# Mutational analysis of a minibinder against a Streptomycetaceae PIN domain-containing protein

The binder covers a surface of the target, a PIN domain-containing protein from Streptomycetaceae, where strands bearing hydrophobic side chains are bordered by loops rich in acidic residues. The starting design is a helical minibinder of 74 residues.

Target sequence: MQRITTAYQDLRHPRRSFARTIARTGPYRDLVGELGSLAELVDDTDIDCDVCFSYLLEAAVPVLVRISMVGPYAVLARAGQDGRIELITGDRDCRSDLERSALHVLLRHQVMVLSADQLEHPVALDLPEIDRPTVHHALFSPEDGIRPW

Starting binder sequence: MKTLFELVKEAVESGKEYRAIPIIVIAEIKMLIKESGNKEAMEFFEREKDELKRLMKEGRYDEAIEILKELENM

Predicted complex (target, then binder):
Amino acid sequence: MQRITTAYQDLRHPRRSFARTIARTGPYRDLVGELGSLAELVDDTDIDCDVCFSYLLEAAVPVLVRISMVGPYAVLARAGQDGRIELITGDRDCRSDLERSALHVLLRHQVMVLSADQLEHPVALDLPEIDRPTVHHALFSPEDGIRPW
Amino acid sequence: MKTLFELVKEAVESGKEYRAIPIIVIAEIKMLIKESGNKEAMEFFEREKDELKRLMKEGRYDEAIEILKELENM
Repeated sequence: MQRITTAYQDLRHPRRSFARTIARTGPYRDLVGELGSLAELVDDTDIDCDVCFSYLLEAAVPVLVRISMVGPYAVLARAGQDGRIELITGDRDCRSDLERSALHVLLRHQVMVLSADQLEHPVALDLPEIDRPTVHHALFSPEDGIRPW
Repeated sequence: MKTLFELVKEAVESGKEYRAIPIIVIAEIKMLIKESGNKEAMEFFEREKDELKRLMKEGRYDEAIEILKELENM
């Protein structure tokens, strides 16, 4: 909660101006360089809509990596069918060397990989388009809709 | 493996109960074109992929399907 309050400044009238500033700073440049050494990396970051960096590692089964601009938190997932994803939260979830390597890059940079339960946890943040904001909305993507995991 | 048309049609007809991640769909389409070996189709896809991603993000699936139909005719 403290990181969210610090980033948004006012939980009742939240502002997202921090995202453009943090994007310009490039706080995860070295981490992203390591990810790019594992596979071809496509930058999927949507600075207008999201508060996270978003990358796709191309492979037979692609890997999605999202890193919050609010704090050192990530979503790590393998591509599923029809635009869905399967979350990877630890070594036992990994099915490939790419997935394991991506997980370890995040852990070496002290970025916490969040589980579905953590992402779905409610937060006290008043987002205008979101009825019941969650950790996922606050840290990654304040977008209405049912989760793709 | 499903065809390109089947994949897009299922997304439209499922009633959108979840938010499909556009970059994941884009990656899926790219792989199907790659498997086909059709270089003209890949070139067209590379030109249109940003628009296709935007249309899916905005929920404009009928317009996205029209792009994919053109792709399938190549």

All structures and effects reported here come from computation, not from experiment. Each trial mutates the binder and is compared with the current lead, which is initially the starting design.

1. Y18M/I24A/K57R alters three helices. Binder Tyr18 hydrogen-bonds to the backbone of target Asp82 and lies against Arg84, Ile146 and Pro148. Ile24 contacts target Ala79, Gly83 and Ile85, and Lys57 pairs with target Asp46. Adding these mutations is expected to make binding much weaker. The variant cannot be placed reliably, possibly because the changes at positions 18 and 24 remove nonpolar packing.

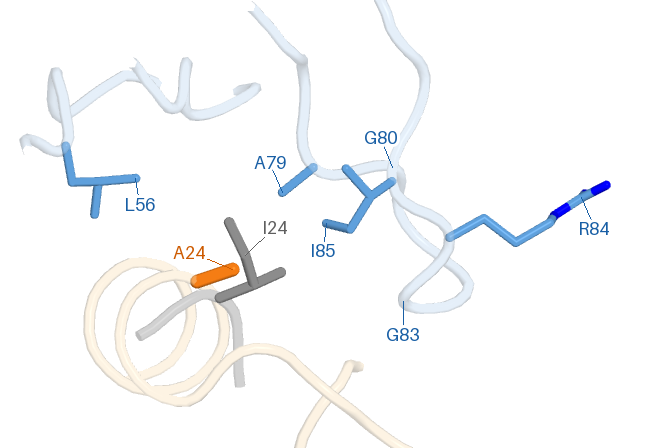
I24A is shown near target Ala79, Gly83 and Ile85, with the old side chain gray, the new one orange and target residues blue. The close-ups each come from a single predicted structure, whose polar contacts are dashed; some don't hold up in repeat predictions, and the text doesn't count them.

2. R19K/I23G replaces loop residue Arg19, whose backbone hydrogen-bonds to that of target Ile146, and Ile23 in helix 2, which rests on target Asp44 and Leu56. After these mutations, the binder is predicted to bind more loosely. Lys19 touches Ile146 without the hydrogen bond, and Gly23 hardly reaches the target. New contacts from neighboring residues to target Leu56 and Pro62 apparently fail to compensate.

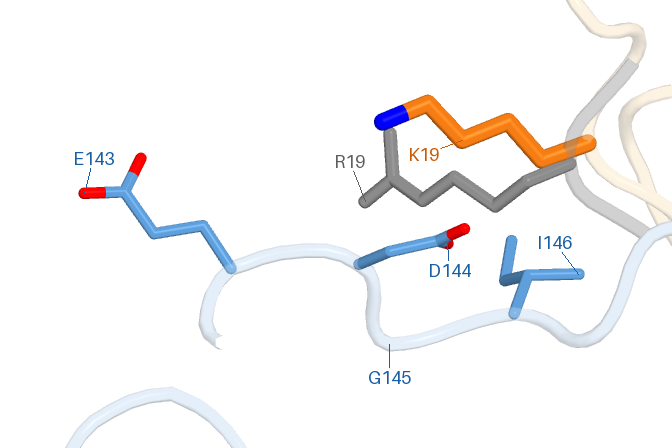
R19K is shown beside target residues Glu143 to Ile146.

3. A20M/I23T/E28Q changes Ile23, loop residue Ala20, which sits against target Gly83, and Glu28 in helix 2, which hydrogen-bonds to the backbone of target Asp82 despite their like charges. With these mutations, predicted affinity decreases sharply. Met20 only grazes the target, Thr23 adds a hydrogen bond to target Asp44, and Gln28 bonds to the backbone of target Gly80. Binder Tyr18 also loses its bond to Asp82, so a poorer hold there may outweigh the gains.

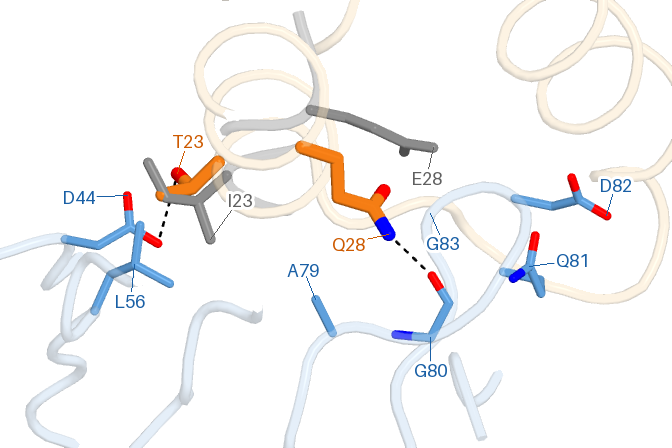
E28Q and I23T are shown with target Asp44, Leu56, Gly80 and Asp82.

4. R19L/A20I/I23Y changes the residues that meet target Ile146, Gly83, and Asp44 with Leu56, respectively. This variant is predicted to bind far less strongly than the current lead. No dependable binding geometry emerges, and the larger side chains at positions 20 and 23 may crowd the interface.

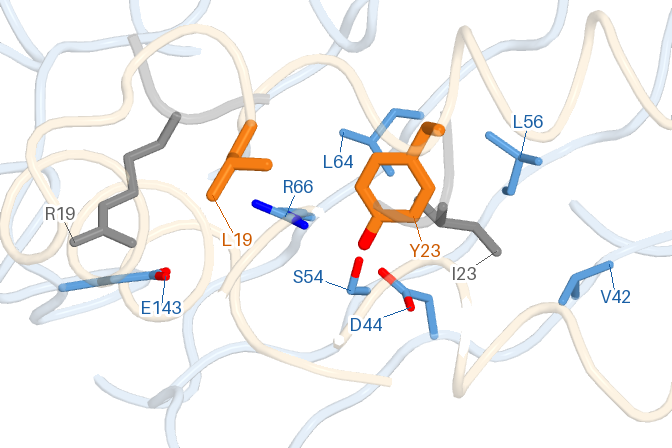
R19L and I23Y are overlaid on the lead's pose near target Asp44, Leu56 and Glu143.

5. E17Q/E28T/K30I replaces Glu17, which skims target Ile146, Glu28 beside target Asp82, and Lys30, which forms a salt bridge with target Glu58. For this variant, predicted binding is lower. Gln17 stays peripheral, Thr28 bonds to the backbone of target Gly80, and Ile30 makes no lasting contact. Loss of the salt bridge, and of the bond from binder Tyr18 to Asp82, plausibly contributes.

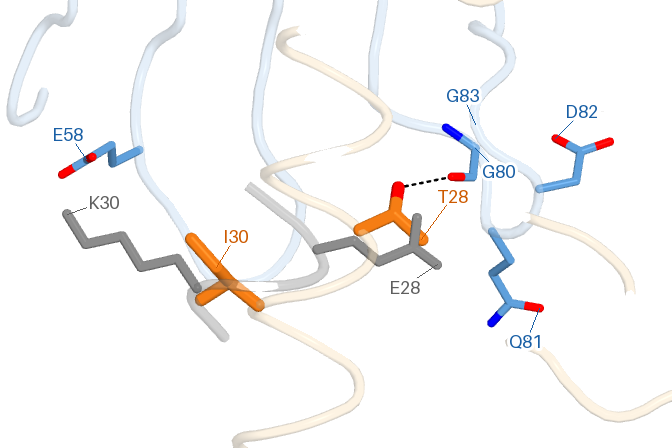
E28T and K30I are shown with target Glu58, Gly80, Gln81 and Asp82.

6. E17I/E28S/K57M alters peripheral Glu17, Glu28 at the backbone of target Asp82, and Lys57 opposite target Asp46. Adding these mutations is expected to weaken binding greatly. The binder's position becomes uncertain. Methionine cannot form a salt bridge, which may account for part of the decline.

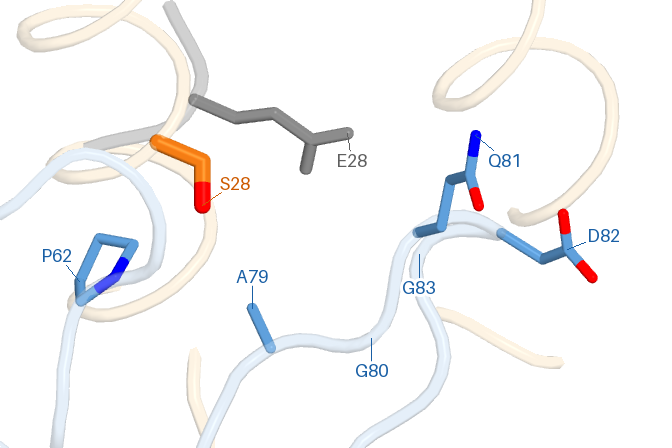
E28S is shown near target Pro62 and residues Ala79 to Gly83.

7. E17Y/A20S/I23Y replaces Glu17 near target Ile146, Ala20 on target Gly83, and Ile23 on target Asp44 and Leu56. After these mutations, the binder is predicted to bind much more loosely. No reliable complex is obtained. Tyrosine may be too bulky for position 23, as in trial 4, although neither trial isolates it.

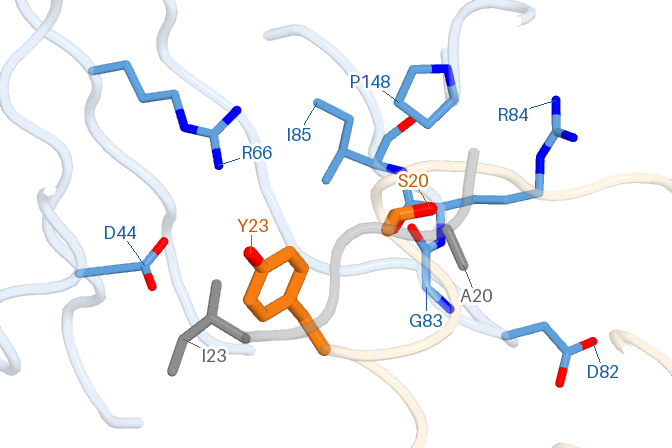
I23Y and A20S are overlaid on the lead's pose near target Asp44, Arg66 and Gly83.

8. Y18R/I23E/V25I changes Tyr18 against target Arg84, Ile23 against target Asp44 and Leu56, and Val25, which just reaches target Gly83. With these mutations, modelled affinity falls steeply. The new contacts cannot be assigned, but repulsion is plausible, since Arg18 would lie near a target arginine and Glu23 near a target aspartate.

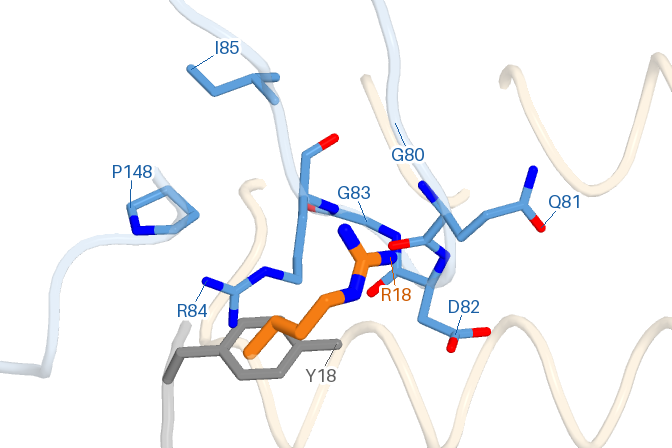
Y18R is overlaid on the lead's pose near target Asp82, Arg84 and Pro148.

9. E10S/R19D/K53L replaces Glu10, close to the like charge of target Asp82, Arg19 at target Ile146, and Lys53 in helix 3, which pairs with target Asp44. The variant is expected to bind far less strongly than the current lead. Its placement is unresolved. Losing two positive charges and adding an aspartate near an acidic surface may cost more than removing Glu10 returns.

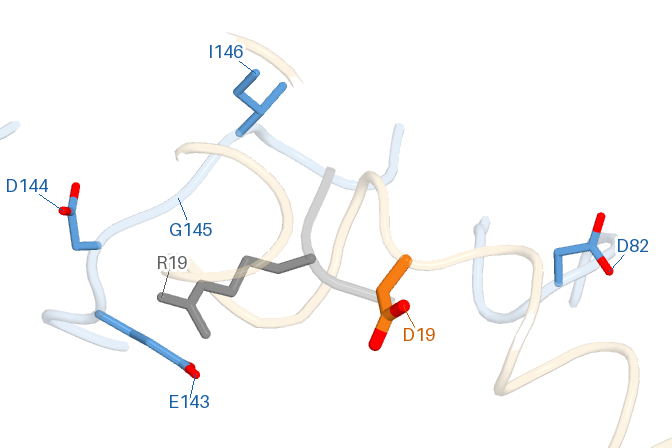
R19D is overlaid on the lead's pose near target Glu143, Asp144 and Ile146.

10. A20Y/I21K/E28N changes Ala20 at target Gly83, Glu28 at target Asp82, and loop residue Ile21, which shares a backbone hydrogen bond with Gly83 and contacts target Ile85 and Pro148. For this variant, computed binding is much lower. No trustworthy arrangement is found, perhaps because Lys21 brings charge to a nonpolar patch and Tyr20 needs more room than the site offers.

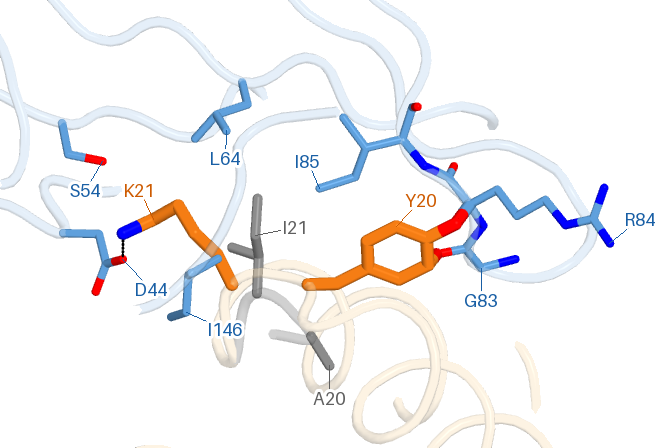
I21K and A20Y are shown with target Leu64, Gly83, Ile85 and Ile146.

11. E17R/Y18D/I21N replaces peripheral Glu17 along with Tyr18 and Ile21, which together cover target Arg84, Ile85, Ile146 and Pro148. Adding these mutations is expected to make binding far weaker. The modelled complex is too uncertain to interpret, but small polar residues at positions 18 and 21 probably cover this largely nonpolar surface poorly.

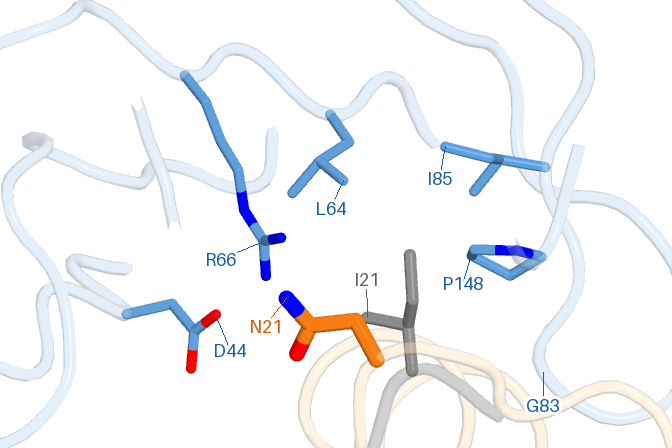
I21N is overlaid on the lead's pose near target Leu64, Ile85 and Pro148.

12. E17F/I24Q alters Glu17, at the edge of the interface, and Ile24, which lies on target Ala79, Gly83 and Ile85. After these mutations, the binder is predicted to bind far more loosely. It adopts no well-defined position. Together with trial 1, this suggests that position 24 needs a substantial hydrophobic side chain, though an effect of Phe17 cannot be excluded.

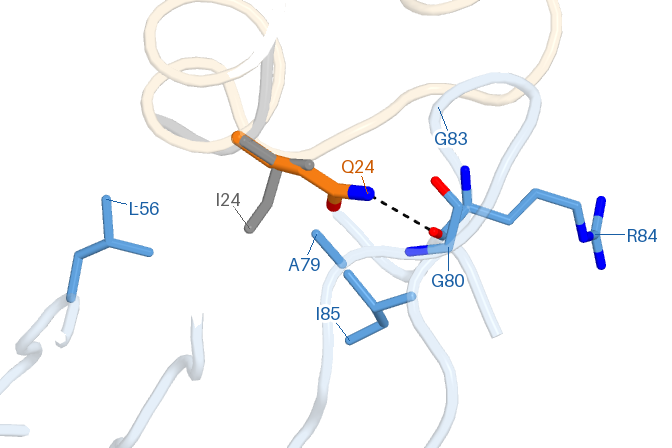
I24Q is shown with target Leu56, Ala79, Gly83 and Ile85.

13. I21P/A27F replaces Ile21, which meets target Gly83, Ile85 and Pro148, and Ala27 in helix 2, which scarcely reaches target Leu56 and Pro62. With these mutations, predicted affinity increases, and the variant becomes the current lead. The binder shifts, with Phe27 lying across target Leu56, Glu58 and Pro62, and Pro21 touching target Ile85 and Ile146. The backbone bond to Gly83 and the bond from binder Tyr18 to target Asp82 are lost, while binder Glu10 no longer sits near that aspartate. The aromatic ring plausibly fills underused hydrophobic surface and proline may stiffen the loop, but their contributions cannot be separated.

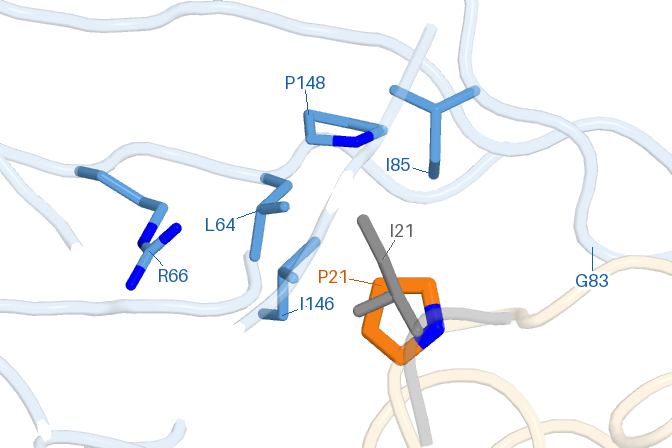
I21P is shown with target Gly83, Ile85, Ile146 and Pro148.

14. Y18F/K57R/E58Q changes Tyr18, which now contacts target Asp82 and hydrogen-bonds to target Arg84, Lys57 opposite target Asp46, and binder Glu58, which has no stable target contact. The variant is predicted to bind more strongly than the current lead and replaces it. Phe18 keeps the packing without the hydrogen bond, and Gln58 remains out of contact. Arg57 forms salt bridges with both target Asp44 and Asp46 and bonds to the Asp44 backbone. Its broad guanidinium group is the likeliest source of the gain, which the accompanying mutations may have masked in trial 1.

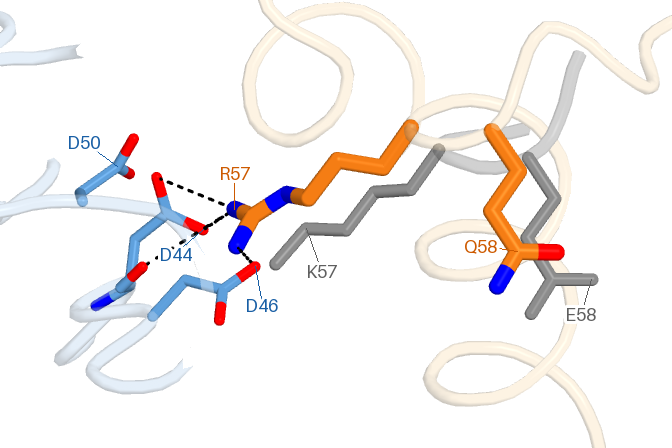
K57R and E58Q are shown with target Asp44, Asp46 and Asp50.

15. S14K/I23R/F27K replaces Ser14 in helix 1, which hydrogen-bonds to the backbone of target Asp82, and Ile23 and Phe27, which both cover target Leu56. For this variant, predicted binding is much lower. The binder cannot be positioned with confidence. Although the surrounding loops are acidic, positive charge appears to be a poor substitute for hydrophobic contact around this leucine.

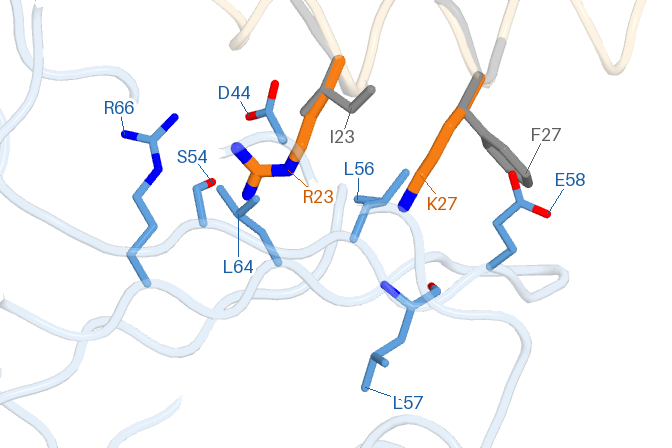
I23R and F27K are overlaid on the lead's pose near target Asp44, Leu56 and Glu58.

16. F18Y/E28N/M56L changes Phe18, which rests against target Asp82 and Arg84, and binder Glu28 and Met56, neither of which steadily contacts the target in the current lead. Adding these mutations is expected to make binding tighter, and all three are carried forward. Tyr18 regains its hydrogen bond to Arg84, Asn28 bonds to the backbone of target Gly80 and Gln81, and binder Leu56 stays out of contact. Binder Ser14 and Arg57 also gain packing against target Asp82 and Cys49, respectively. The added hydrogen bonds probably help, and the other mutations in trial 10 may have hidden any benefit of E28N there.

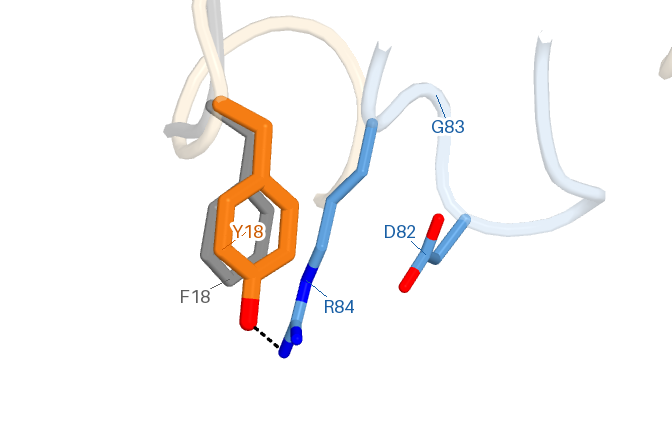
F18Y is shown with target Asp82, Gly83 and Arg84.

17. A20R/P21I/F27G replaces Ala20 on target Gly83, Pro21, now on target Leu64, Ile85 and Pro148, and Phe27 on target Leu56, Glu58 and Pro62. After these mutations, the binder is predicted to bind much more loosely. Arg20 gains a bond to the backbone of target Asp82, but binder Ser14 and Tyr18 lose their contacts with that residue. Ile21 retains only Pro148, and Gly27 has no persistent partner. The loss of hydrophobic coverage is a likely cause.

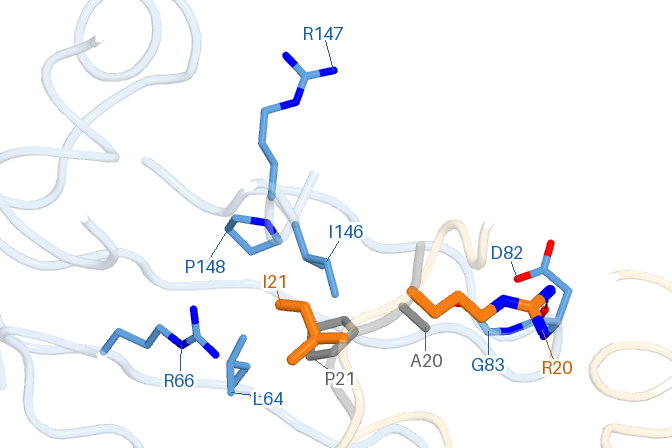
P21I and A20R are shown with target Leu64, Asp82, Gly83 and Pro148.

The best design is the lead from trial 16. It carries I21P/A27F/E28N/M56L/K57R/E58Q, has a confidently modelled interface, and is predicted to bind far more strongly than the starting design.

Final binder sequence: MKTLFELVKEAVESGKEYRAPPIIVIFNIKMLIKESGNKEAMEFFEREKDELKRLLRQGRYDEAIEILKELENM

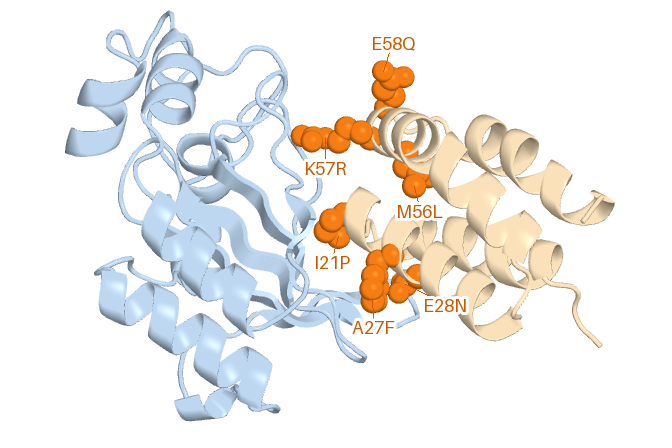
The final complex is shown with the target pale blue, the binder pale orange and the side chains that differ from the start as orange spheres.

The predictions favor a hydrophobic center on the binder: proline at position 21 against target Leu64, Ile85 and Pro148, isoleucines at 23 and 24 against target Leu56 and Ala79, and phenylalanine at 27 across target Leu56 and Pro62. Along the target segment from Gly80 to Arg84, they favor an aromatic ring at binder position 18, a small alanine at 20, and neutral hydrogen-bonding residues, serine at 14 and asparagine at 28. Positive charge is favored opposite the acidic loops, where binder Lys30 meets target Glu58, Lys53 meets target Asp44, and Arg57 meets target Asp46 and Asp50.

The predictions disfavor charged or polar replacements in the hydrophobic center, smaller side chains at 23, 24 or 27, tyrosine at 23, larger residues at 20, loss of the ring at 18, and removal of the salt bridges. Because every trial combines mutations, each of these preferences is inferred from grouped changes.